# A nanobody against a Lysobacter glyoxalase-like protein

The target is a glyoxalase-like domain-containing protein from an unclassified Lysobacter, possibly just one domain of it: MTQLSAAAVMFVDNVDRISAFYRGVAAMTVVHADDEHVVLEAAGFQLIVHAIRYSDAGETTTYPLREDGCIKLCLPVSDIDTARSVAVGLGGELWPPEREWQARGVRVCDGRDPEGNVFQLRQSVS

The starting nanobody (VHH) is: EVQLVESGGGVVQPGGSLRLSCVASRIDFSTRAMAWYRQTPGNQRDWLATIFSSGITLYADSVKGRFTVSRDNAKNTVYLQMNSLRPEDTALYYCRDSRDDYWGQGTLVTVSS

The site spans a target helix bearing Asp16 and Arg23, strand residues Thr29 to Asp34 and Val38, and the loop residue Asp35. The nanobody meets it with all three CDRs and framework residues, including Trp47. Numbering is sequential along each chain and follows no antibody scheme.

All structures and binding effects here are computed, not measured. Each variant is compared with the parent, the best design up to that point.

## The CDR2 and CDR3 contacts

With arginine in place of the nanobody's Leu58, predicted binding is much weaker. This CDR2 leucine rests on the target's Val30, Ala33 and Val38, whereas the variant has no reliable pose. A charge probably suits this nonpolar patch poorly, particularly with the target's Arg23 nearby.

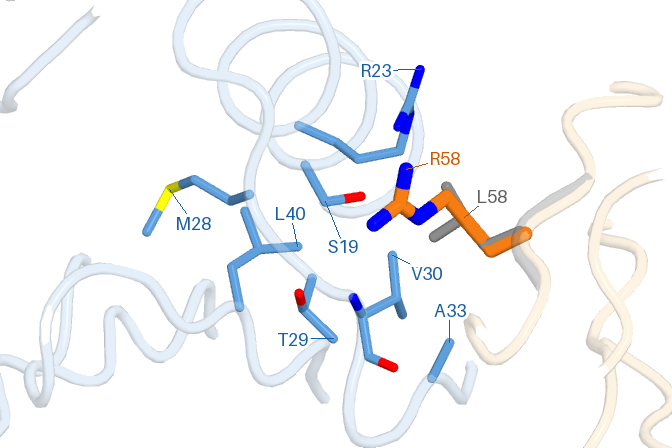
Arginine in place of Leu58, overlaid on the parent's pose near target Arg23, Val30 and Ala33, with the old side chain gray, the new one orange and target residues blue. These views use one predicted model apiece and draw its polar contacts as dashes; the discussion ignores those that don't recur across predictions.

Arginine in place of Ser98, in CDR3, is predicted to be very damaging. The serine lies against the target's Asp34, and the variant cannot be placed with confidence. Although its charge complements aspartate, arginine may be too long for the space.

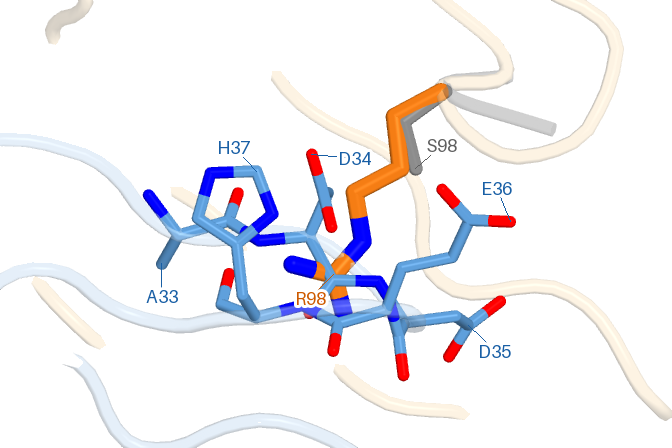
Arginine in place of Ser98, overlaid on the parent's pose beside target Asp34 and Asp35.

Next door, lysine in place of Arg99 gives a far lower predicted affinity. The parent's salt bridge to target Asp35 gives way to an uncertain complex. Lysine keeps the charge, which suggests that arginine's reach or its flat, hydrogen-bonding guanidinium group also matters.

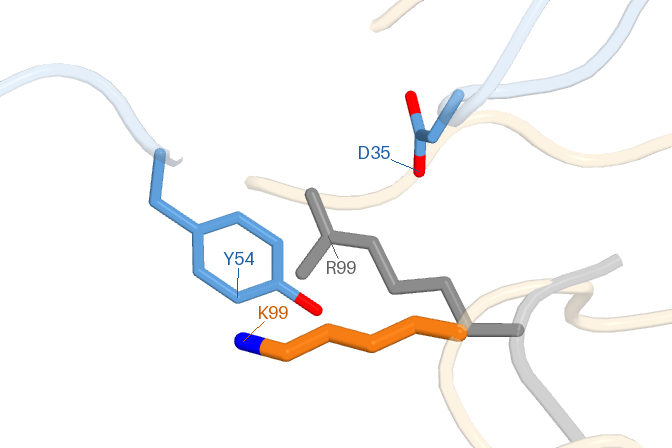
Lysine in place of Arg99, with target Asp35 and Tyr54.

A variant with valine in place of Ile56 is expected to be a much weaker binder. The CDR2 isoleucine packs against target Asp16, and no dependable pose emerges with valine. Being one carbon shorter may loosen that contact, though this hardly explains so large a loss.

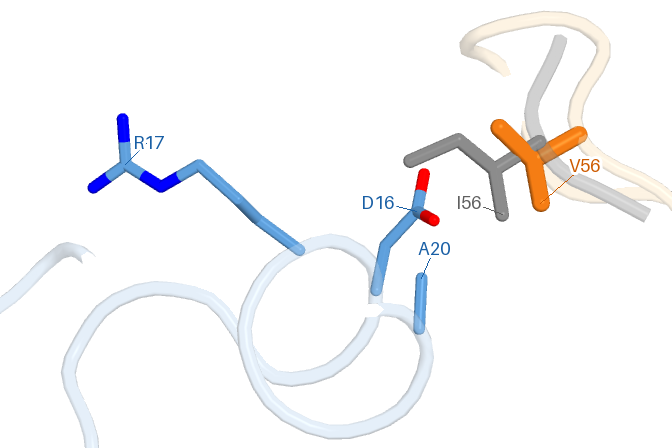
Valine in place of Ile56, with target Asp16, Arg17 and Ala20.

## CDR2 against the helix and strands

Tryptophan in place of Leu58 sharply lowers predicted affinity. Where leucine fits against target Val30, Ala33 and Val38, tryptophan leaves the binding mode unresolved. It is largely nonpolar, but its fused rings may be too bulky here.

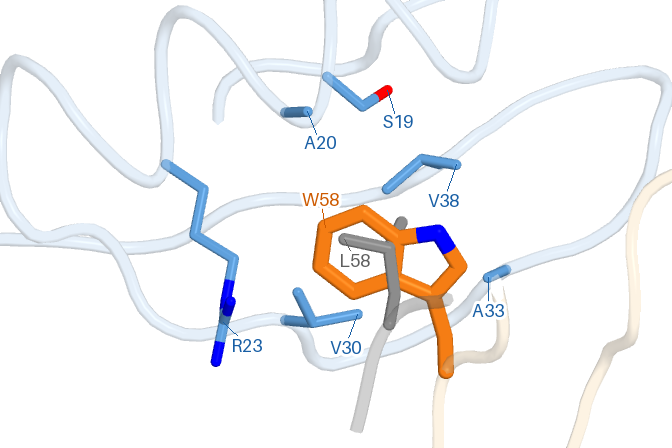
Tryptophan in place of Leu58, with target Ser19, Ala20, Arg23, Val30, Ala33 and Val38.

With leucine in place of Phe52, also in CDR2, predicted binding is far weaker. The phenyl ring touches both Asp16 and Asp34 of the target, while the variant finds no convincing position. A broad, flat side chain may be needed to span helix and strand.

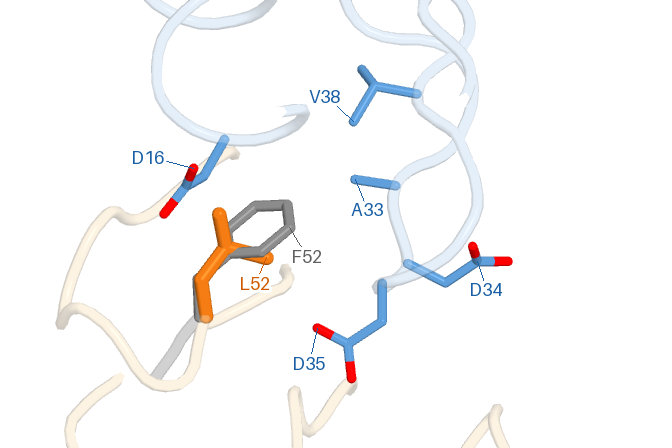
Leucine in place of Phe52, overlaid on the parent's pose near target Asp16, Asp34 and Val38.

Glycine in place of Leu58 is predicted to be highly damaging. The nanobody adopts a different pose, in which residue 58 only grazes target Ala33 and no longer meets Val30 or Val38. The side chain apparently helps seat the binder on this patch.

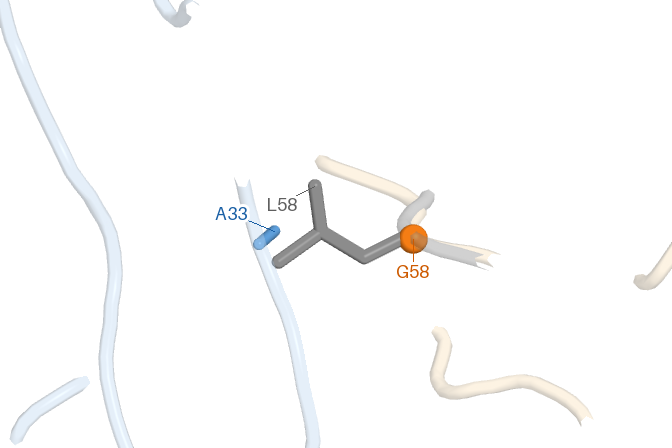
Glycine in place of Leu58, with the parent overlaid on the new pose beside target Ala33.

Predicted affinity falls steeply with asparagine in place of Ser54. This CDR2 serine hydrogen-bonds to target Asp16, and the variant's placement is unreliable. Asparagine can also donate a hydrogen bond, but its larger amide may not fit the same geometry.

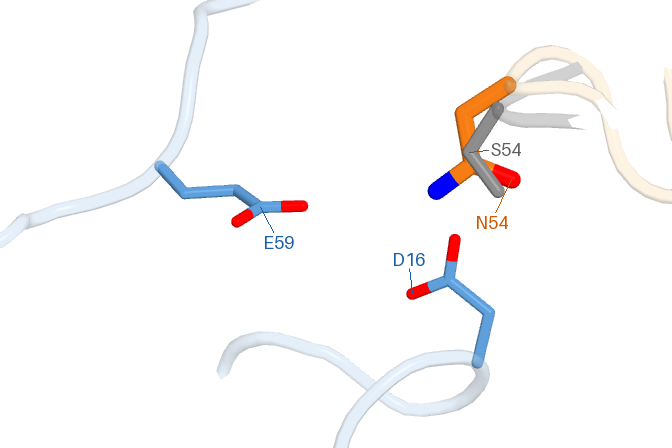
Asparagine in place of Ser54, overlaid on the parent's pose near target Asp16 and Glu59.

Valine in place of Phe52 makes for much weaker predicted binding. No trustworthy arrangement replaces the ring's packing on target Asp16 and Asp34. As with leucine, nonpolar character alone seems insufficient, and valine has even less reach.

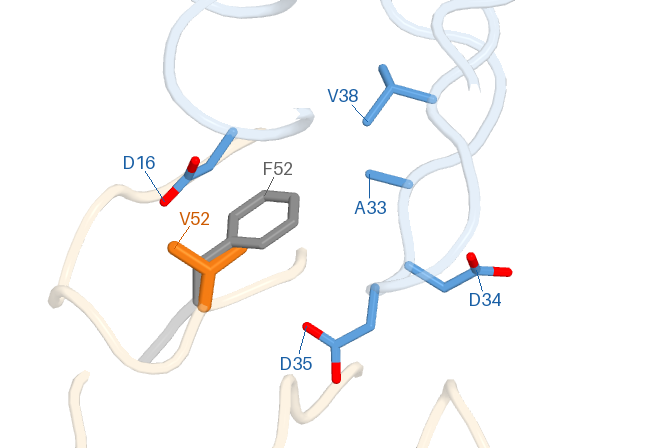
Valine in place of Phe52, overlaid on the parent's pose near target Asp16, Asp34 and Val38.

## Around the target's Asp35

Tyrosine in place of the nanobody's Ala33, in CDR1, is predicted to be severely damaging. The alanine packs against target Asp35 and hydrogen-bonds to it through the backbone. The variant has no settled pose, perhaps because a large ring prevents so close an approach.

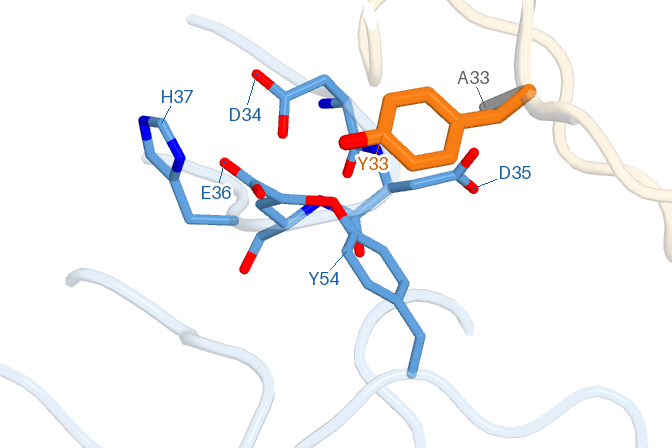
Tyrosine in place of nanobody Ala33, overlaid on the parent's pose near target Asp34, Asp35 and Tyr54.

Serine in place of the same Ala33 is expected to give a far weaker binder. Serine could in principle keep the backbone bond to target Asp35, yet the modelled complex is doubtful. Even an added hydroxyl may crowd this spot or be costly to bury.

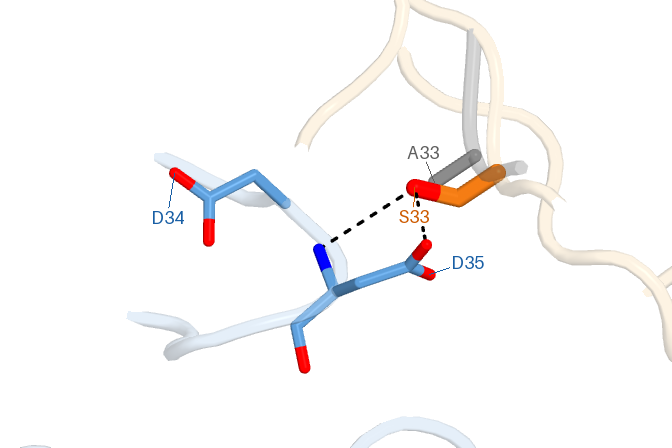
Serine in place of nanobody Ala33, with target Asp34 and Asp35.

With isoleucine in place of Arg99, predicted affinity is much lower. Isoleucine cannot form arginine's salt bridge to target Asp35, a likely reason why no clear pose is found.

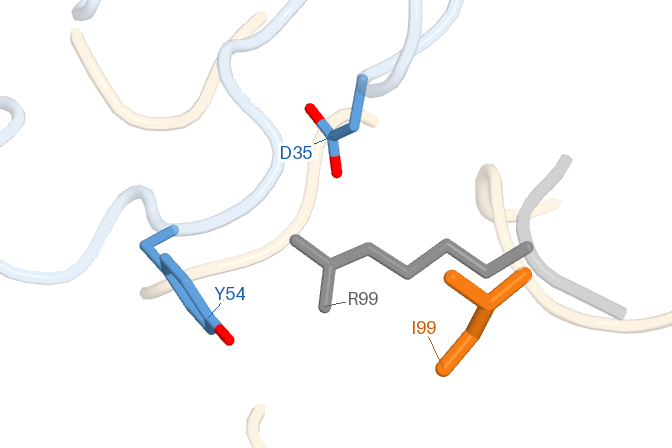
Isoleucine in place of Arg99, with target Asp35 and Tyr54.

## The aspartates of helix, strand and loop

Histidine in place of Ile56 greatly weakens predicted binding. Isoleucine's packing on target Asp16 is exchanged for an ill-defined complex. Histidine might seem a good partner for aspartate, but together with the valine result, this suggests that isoleucine's particular shape matters.

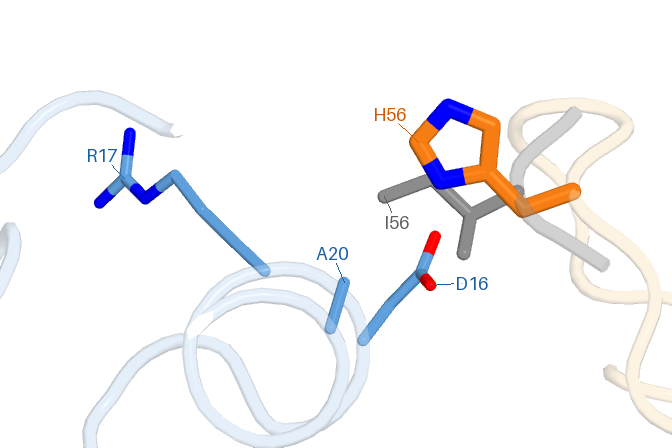
Histidine in place of Ile56, with target Asp16, Arg17 and Ala20.

Threonine in place of Ser98 is predicted to be advantageous. It keeps serine's contact with target Asp34 and adds hydrogen bonds to both the backbone and the side chain of Asp35. Its extra methyl group may hold the hydroxyl in a useful orientation without arginine's bulk. This variant becomes the parent, and the following variants carry Thr98.

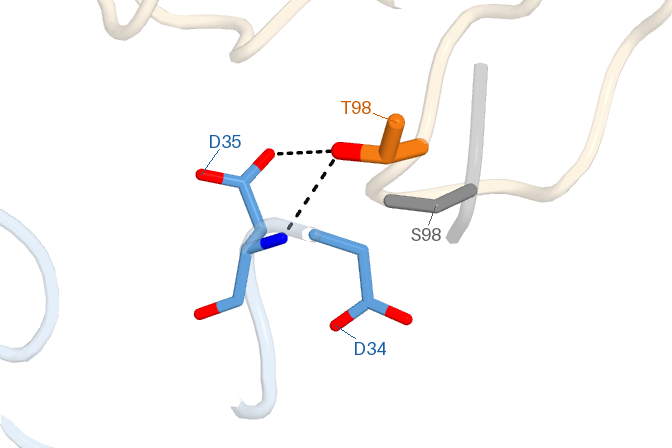
Threonine in place of Ser98, with target Asp34 and Asp35.

Glutamate in place of Phe52 leaves predicted affinity far below the new parent's. The ring packs on target Asp16 in that parent, while the variant lacks a credible pose. Glutamate gives up the flat surface, as leucine and valine do, and probably adds repulsion from the aspartate.

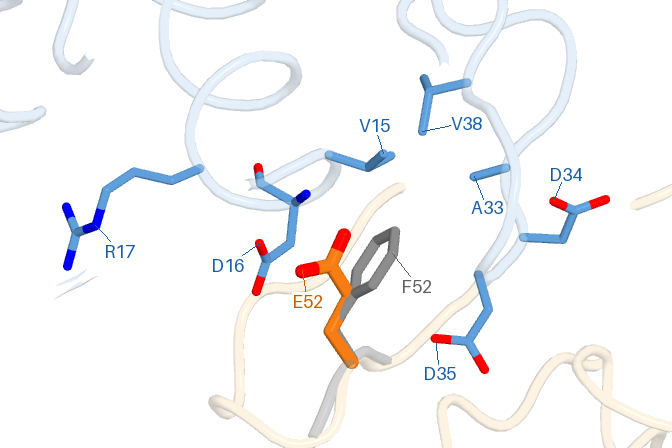
Glutamate in place of Phe52, overlaid on the parent's pose near target Asp16, Asp34 and Asp35.

A variant with asparagine in place of Arg99 is expected to be a much weaker binder. The parent's arginine both packs against target Asp35 and forms a salt bridge with it. The short, neutral amide presumably cannot stand in, and the variant's position is uncertain.

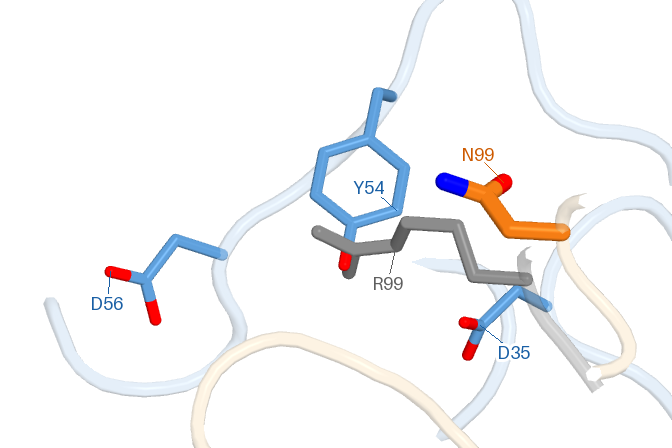
Asparagine in place of Arg99, with target Asp35, Tyr54 and Asp56.

## The rim and core of the site

Tyrosine in place of Ser53, in CDR2, is predicted to be strongly damaging. Neither residue makes a consistent contact with the target. Elsewhere, the nanobody's Arg99 loses its packing on target Asp35, hinting at an indirect disturbance, but the contacts do not fully explain the drop.

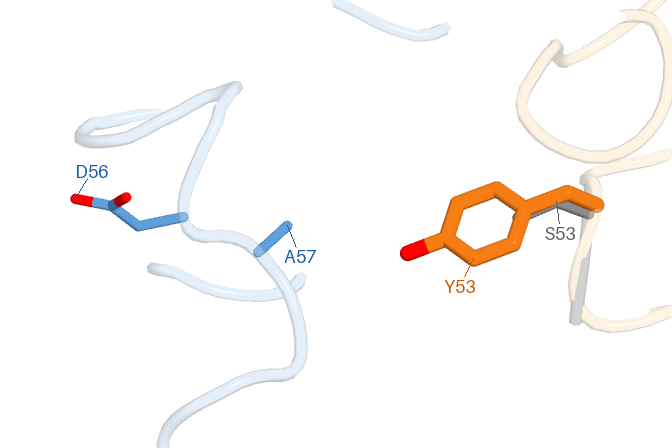
Tyrosine in place of Ser53, with target Asp56 and Ala57.

Isoleucine in place of Arg99, now alongside Thr98, again gives far weaker predicted binding. Arginine's packing and salt bridge at target Asp35 yield to a poorly determined complex. Threonine's hydrogen bonds to that aspartate apparently cannot compensate.

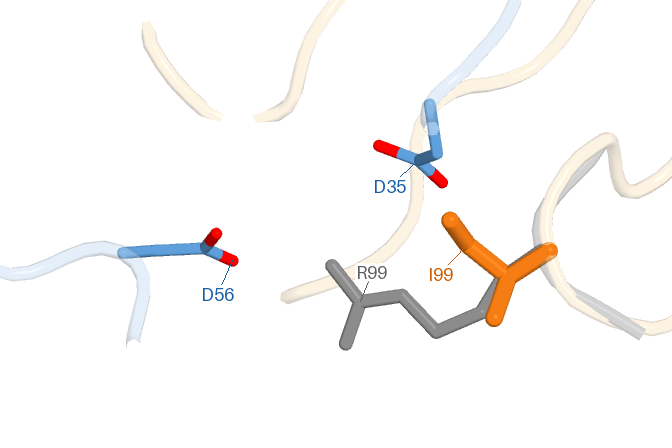
Isoleucine in place of Arg99, overlaid on the Thr98 parent's pose near target Asp35 and Asp56.

With phenylalanine in place of Leu58, predicted affinity is higher. The ring keeps leucine's contacts with target Val30, Ala33 and Val38, and also reaches Asp16, Ser19, Ala20 and Arg23 on the helix. The nanobody's Phe52 gains packing on target Val15 and Val38, and the backbone of its Thr57 hydrogen-bonds to Arg23, although its Asp61 loses a hydrogen bond to target Thr29. A single uncharged ring seems to fill the space between helix and strands, without tryptophan's extra width. This substitution is kept.

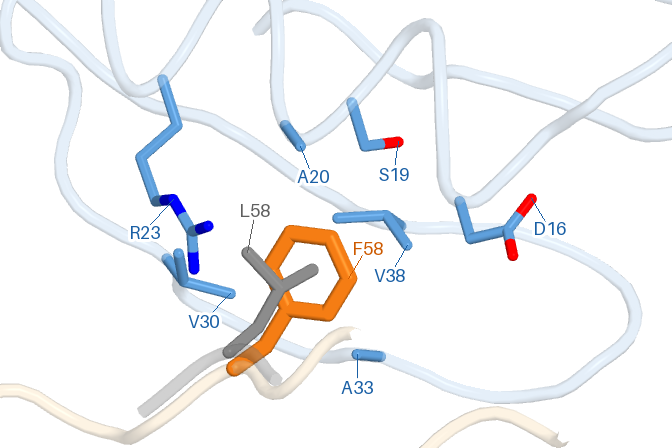
Phenylalanine in place of Leu58, with target Asp16, Ser19, Ala20, Arg23, Val30, Ala33 and Val38.

## What this target asks of a binder

The best design combines Thr98 and Phe58. It has a confidently modelled interface and is expected to be a much stronger binder than the starting nanobody.

Its sequence is: EVQLVESGGGVVQPGGSLRLSCVASRIDFSTRAMAWYRQTPGNQRDWLATIFSSGITFYADSVKGRFTVSRDNAKNTVYLQMNSLRPEDTALYYCRDTRDDYWGQGTLVTVSS

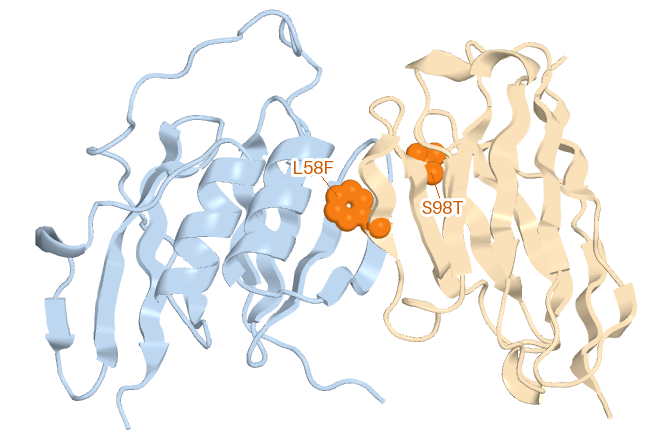
The whole final complex, with the target pale blue, the nanobody pale orange and the side chains that differ from the start as orange spheres.

Between the target's helix and strands, the predictions favor phenylalanine at nanobody positions 52 and 58. Around target Asp16, they favor serine's small hydroxyl at 54 and isoleucine's packing at 56. At target Asp35, they favor a close-fitting alanine at 33, a hydrogen-bonding threonine at 98 and arginine's salt bridge at 99. The nanobody's Trp47 and Thr50 also engage the target's strand, but they are never varied, so their preferences remain unknown.

The predictions argue against bulky side chains at 33, 53 and 98, against arginine, tryptophan or glycine at 58, and against giving up the ring at 52. Charge matching alone is a poor guide on this acidic site, and even conservative substitutions at 33, 54, 56 and 99 are predicted to be costly. The modelled gains come from modestly larger side chains that keep their existing contacts and reach new ones.